The target was a crossover junction endodeoxyribonuclease from an unclassified Caudoviricetes phage, possibly just one domain of it. The binding site combined a helical face with a neighboring strand and loop.

Target sequence: MTIEFTVPYPVRKSAWTKRYGFNAYWAGKKPCVRAADARDLEALVRLCLRQQGIPVRLFEKPVTISFWHNTRMDIDNHAAIEKMTVDAIKGWLLRNDDRRHYREKHSFFHDENYMRVVISDEA

Starting minibinder, 65 residues: QDFLERLSPERARIMLLWLQTLRDDGMREISADFLADYFFGGDDDDDDRRAQEAFRRLYNYVLNQ

A model of the two together, with the target as the first chain:
């Protein structure tokens, strides 16, 4: 089974990278601001799932999750965004994010004006 | 609405679909302030600020109907 959804960027991609880039998220924020920003991104991901008609259905087999980004950040600086996206799909598409359920993560760049997320149990 | 003209047709469609989804599914996790910033940016000028205020009124109208 393969599920795909997208998360459109804000009008200013700098709001995306300033708020959720790895260094900005972990090094420069008070804990309460970090938690609020995580809740906002997670809620946005769930809104995208709902709007795109993605049913609540847990994968039964271990999954690979692939991400496509179009930001100026180095690829590894998307780790916080990816973590919060996975947290948002727990209980919707993913039972848990441990190694028994979530086996592989891949990160790519693309040129589209959204983040693309693909979840698959078809290695 | 004048503030919708500040968006590309694609982004205006996304915005309206998101508001409809929030209303129809009863999702209240996402604030008017978050979405106002998402679609209309920060406080770069008075036009951005006015567009955000207009959006907040639309958000409240749609979600409270």
């Amino acid at each position: 089974m393969t599920i795909e959804f997208t998360v459109p960027y804000p009008v200013r991609k700098s709001a995306w990278t300033k708020r959720y880039g790895f260094n900005a998220y972990w090094a420069g924020k008070k804990p309460c601001v970090r938690a609020a920003d995580a809740r906002d991104l997670e809620a946005l991901v769930r809104l995208c799932l709902r709007q795109q008609g993605i049913p609540v259905r847990l994968f039964e087999k271990p999954v690979t999750i692939s991400f496509w980004h179009n930001t100026r950040m180095d690829i590894d600086n998307h780790a916080a965004i990816e973590k919060m996206t996975v947290d948002a799909i727990k209980g919707w598409l993913l039972r848990n994010d441990d190694r028994r359920h979530y086996r592989e993560k891949h990160s790519f760049f693309h040129d589209e004006n959204y983040m693309r997320v693909v979840i698959s149990d078809e290695a | 609405q004048d503030f919708l003209e500040r968006l590309s047709p694609e982004r205006a469609r996304i915005m309206l679909l998101w508001l409809q989804t929030l209303r129809d599914d009863g999702m209240r996790e996402i604030s008017a302030d978050f979405l106002a910033d998402y679609f209309f940016g920060g406080d770069d000028d008075d036009d951005d600020r006015r567009a955000q205020e207009a959006f907040r009124r639309l958000y409240n109208y749609v979600l409270n109907q």

On the target, the helical face presented L44, L47 and C48, bordered by polar D40, R46, R50 and Q51, while P8 through R12 ran alongside. The binder met this surface with its second and third helices and the loop between them. All structures and binding effects here were computed, not measured.

## Step 1: D2E+W18L

We began with D2E+W18L. Binder D2 had no lasting contact, while W18, in helix 2, lay against target P8, L44, L47, C48 and Q51. Predicted affinity fell sharply relative to the starting design, which we kept. L18 reached only target L47 and Q51, and E2 stayed clear. Losing the broad indole ring was the likely cause, though the mutations came together.

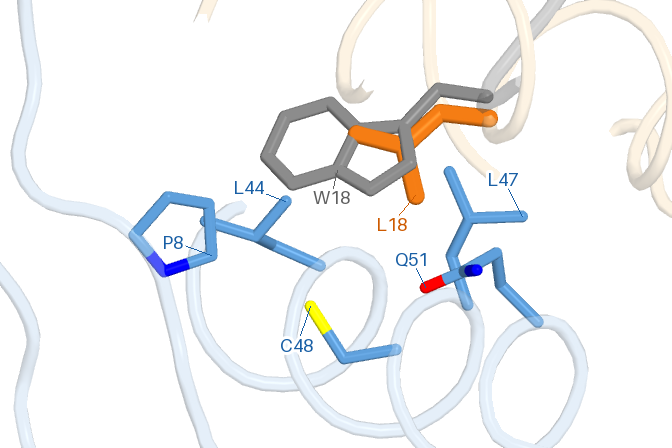
W18L near target P8, L44, L47, C48 and Q51, with the old side chain gray, the new one orange and target residues blue. Only one of the repeated predictions is pictured each time, with dashes for its possible hydrogen bonds; the discussion ignores those that don't recur across predictions.

## Step 2: Y38L+F39Y

In binder helix 3, Y38 touched target P8, Y9, P10 and L44 and hydrogen-bonded to the backbone of P8 and V11; F39 only grazed V11. When Y38L+F39Y was modeled, the complex was destabilized. Y39 took over the old tyrosine's contacts, and L38 met target P10 and W16. That rearrangement may have been costly, since binder R11 and I14 lost contacts with target Y9 and P8.

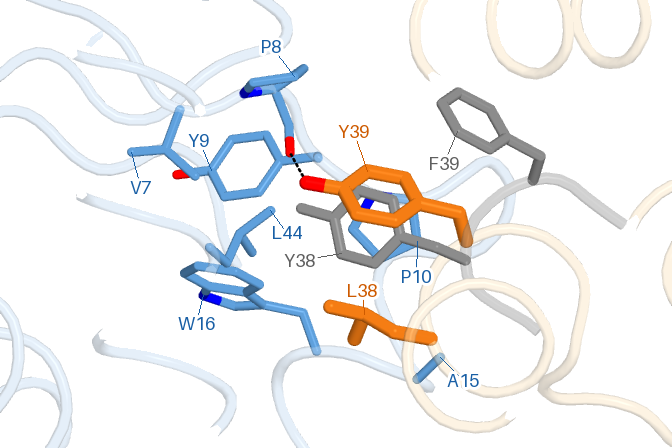
Y38L+F39Y near target P8, Y9, P10, W16 and L44.

## Step 3: M27F+G41L

Both sites lay in binder loops: M27 rested on target R46, L47 and R50, and G41 skimmed V11 and R12. With M27F+G41L, the computed strength of binding shrank. F27 kept the same partners and L41 leaned on target V11 and R12, but binder D37 lost its salt bridge to target R19. Either bulkier residue might have strained its loop.

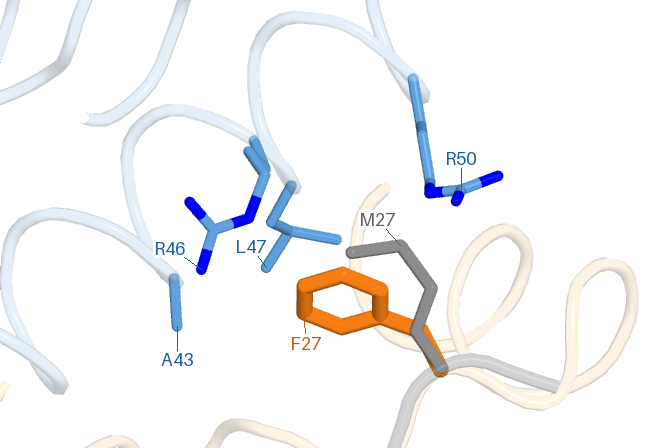
M27F beside target A43, R46, L47 and R50.

## Step 4: R11E+F40Q

Binder R11, in helix 2, hydrogen-bonded to the backbone of target Y9, while F40 brushed V11. For R11E+F40Q, predicted affinity dropped steeply. The variant could not be placed reliably, leaving no contacts to interpret. Glutamate cannot donate arginine's hydrogen bond, but F40Q could also have been responsible.

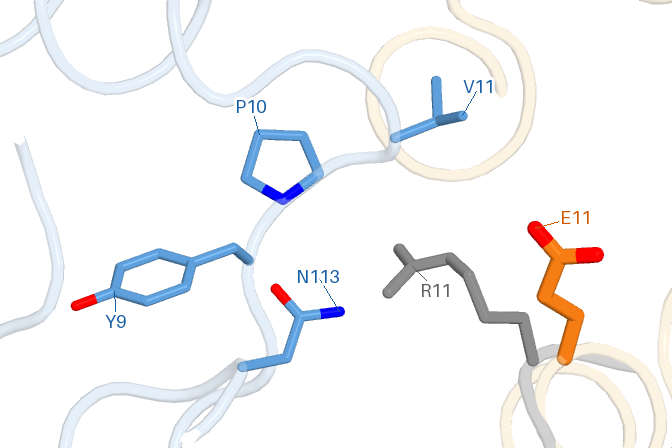
R11E near target Y9, P10, V11 and N113, with the variant overlaid on the earlier pose.

## Step 5: W18V

Next came W18V alone, at the binder tryptophan spanning target P8 and the helical face. The modeled complex was greatly destabilized. V18 scarcely reached target L47, and binder T21 and L22 lost their hold on it. Valine was probably too small to fill the space and seat the helix.

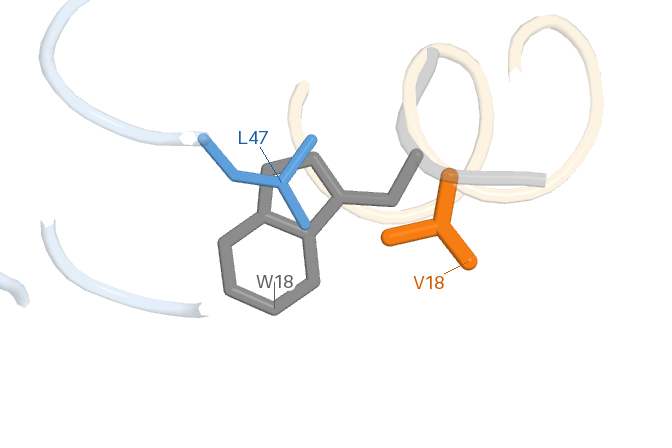
W18V beside target L47, with the old binder overlaid on the new pose.

## Step 6: F34M

F34M changed a residue of binder helix 3 that lay against target D40 and L44. The predicted strength of binding persisted, and we kept the starting design. M34 touched D40 but not L44, suggesting that the ring's extra reach contributed little.

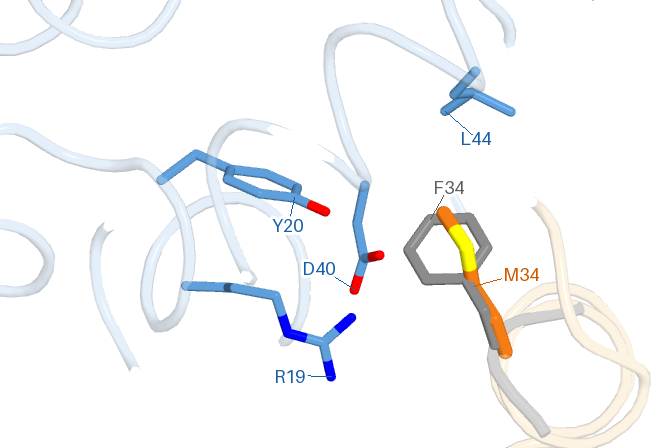
F34M near target R19, Y20, D40 and L44.

## Step 7: L17E

L17E replaced a leucine in binder helix 2 that touched only target Q51. Computed affinity stayed level, so the mutation was not adopted. E17 kept the contact and added a hydrogen bond to Q51, perhaps just repaying the cost of shedding water.

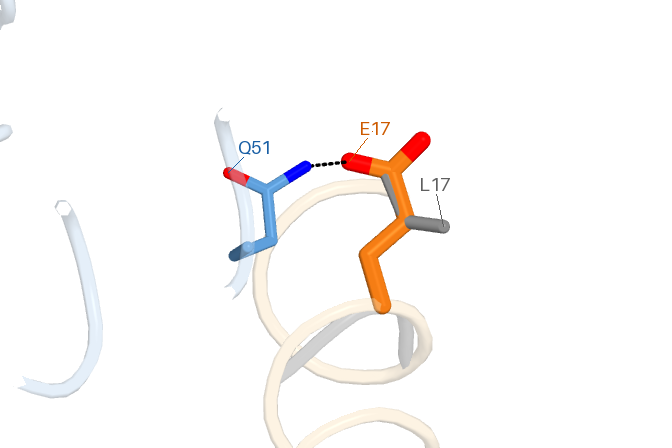
L17E beside target Q51.

## Step 8: I30R

I30, in the binder's connecting loop, sat on target A43 and L47. When I30R was modeled, the complex was strongly destabilized. R30 gave up both contacts for a salt bridge with target D40, and binder R11 and I14 lost contacts too. The charge pair apparently could not replace a snug nonpolar fit.

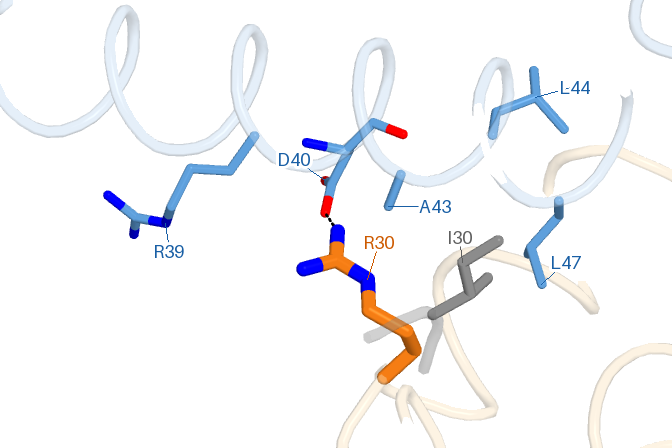
I30R near target D40, A43, L44 and L47.

## Step 9: R11Y

R11Y replaced the binder arginine that bonded to the backbone of target Y9. The predicted strength of binding grew, and this became the best design so far. Y11 lay along target Y9, P10 and V11, hydrogen-bonding to N113 and to the backbone of Y9 and P10. Its flat ring and polar tip likely suited a loop offering both nonpolar surface and exposed backbone.

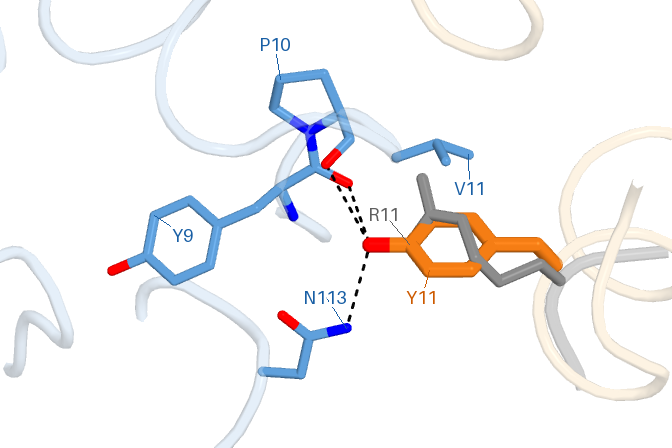
R11Y beside target Y9, P10, V11 and N113.

## Step 10: Y11I

Y11I then replaced that binder tyrosine, with its ties to the target loop and N113. Predicted affinity fell far below that of the best design so far. I11 touched only target V11 and made no hydrogen bonds. Hydrophobicity alone seemed insufficient without reach and a polar group.

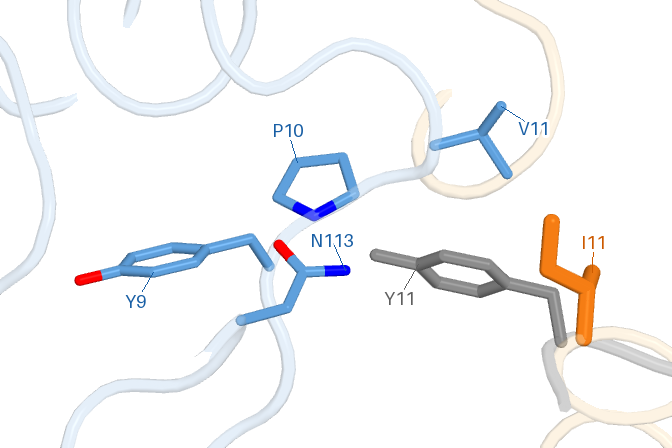
Y11I beside target Y9, P10, V11 and N113.

## Step 11: I30V+L58F

Binder I30 covered target A43 and L47, while L58, in helix 4, had no persistent contact. When I30V+L58F was modeled, the complex was stabilized, and both mutations joined R11Y in the best design so far. V30 kept the same partners and F58 stayed off the interface. The contacts did not explain the gain, and neither mutation could be credited alone.

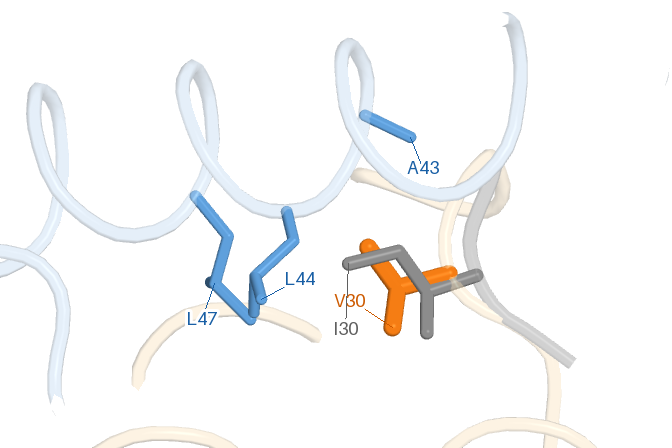
I30V near target A43, L44 and L47.

## Step 12: W18Y

W18Y put a different aromatic where the binder's tryptophan still touched target P8, L44, L47, C48 and Q51. The expected strength of binding shrank. Y18 held L44, L47 and C48 but lost P8 and Q51, suggesting that a single ring could not span the patch.

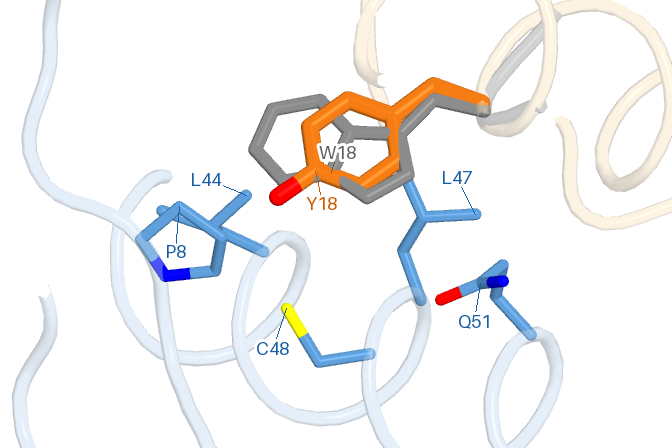
W18Y among target P8, L44, L47, C48 and Q51.

## Step 13: L22I

L22I altered a residue of binder helix 2 resting on target L47. Predicted affinity held steady, and the leucine was retained. I22 made the same contact, as might be expected of an isomer. Binder D25 lost its salt bridge to target R50 without evident cost.

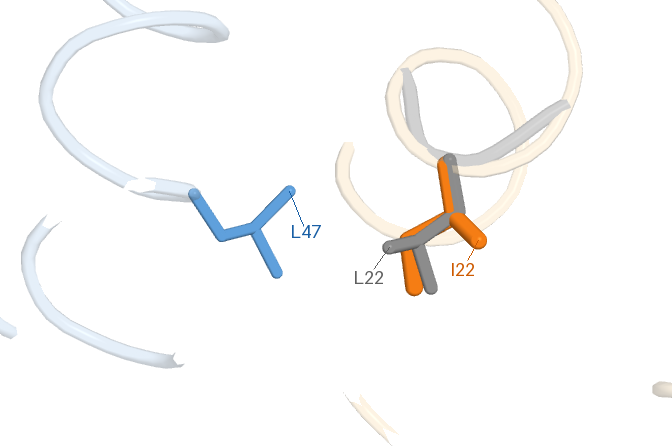
L22I beside target L47.

## Step 14: E29Q

E29, in the binder's connecting loop, touched target A43 and formed a salt bridge with R46. When E29Q was modeled, the complex was essentially unaffected, and we kept the glutamate. Q29 lost the bridge and only grazed A43, so that charge pair probably added little.

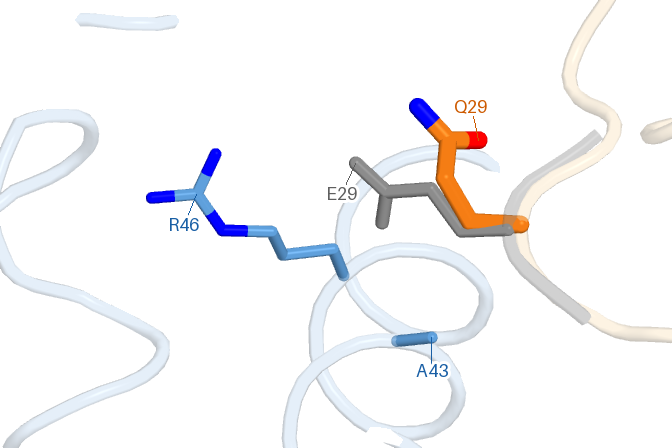
E29Q near target A43 and R46.

## Step 15: W18L

W18L was now tried alone, again removing the binder ring that linked target P8 to the helical face. The computed strength of binding shrank dramatically. L18 touched target L47, C48 and Q51 but missed P8 and L44, and binder Y38 and G41 lost backbone hydrogen bonds to target V11 and R12. This supported the reading that tryptophan's breadth held the interface in place.

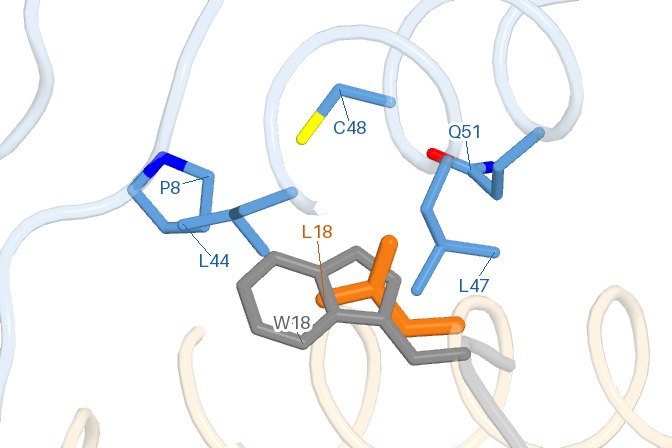
W18L among target P8, L44, L47, C48 and Q51.

## Step 16: Y38L

Y38L was also tried alone. Binder Y38 touched target Y9, P10 and L44 and bonded to the backbone of P8 and V11. Predicted affinity fell. L38 preserved the P10, L44 and V11 interactions, but lost the Y9 contact and the P8 hydrogen bond, probably for want of a ring and hydroxyl.

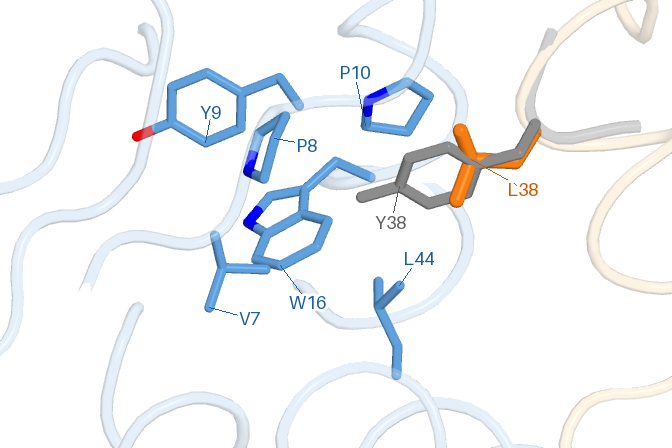
Y38L near target P8, Y9, P10 and L44.

## What the predictions favored

The best design overall came from step 11 and carried R11Y+I30V+L58F. It was predicted to bind far better than the start, with a confidently modeled interface.

Final sequence: QDFLERLSPEYARIMLLWLQTLRDDGMREVSADFLADYFFGGDDDDDDRRAQEAFRRFYNYVLNQ

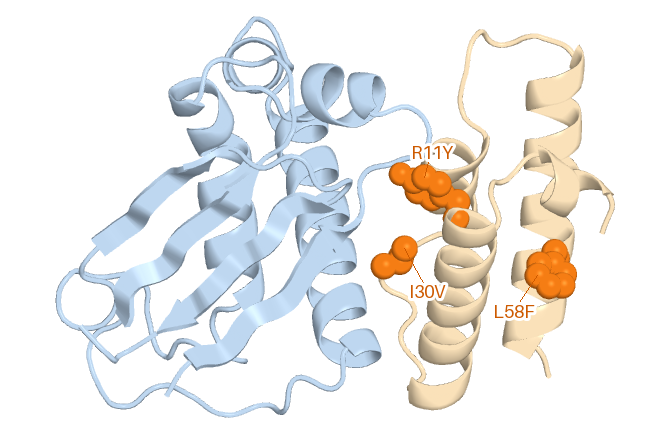
The final complex, with the target pale blue, the binder pale orange and side chains that differ from the start as orange spheres.

The predictions favored tryptophan at binder position 18, spanning target P8, L44, L47, C48 and Q51. They favored tyrosines at binder positions 11 and 38, pairing ring contacts with hydrogen bonds to the target backbone around P8 to P10. Binder position 30 suited a compact nonpolar residue over target A43 and L47, while positions 17, 22, 29 and 34 tolerated the substitutions tried.

The things to avoid, by these predictions, were smaller residues at binder position 18, aliphatic replacements for either tyrosine, arginine at 30, and added bulk at 27 and 41 together. Broad nonpolar contact and hydrogen bonds to the target's backbone appeared to matter more than salt bridges at the rim.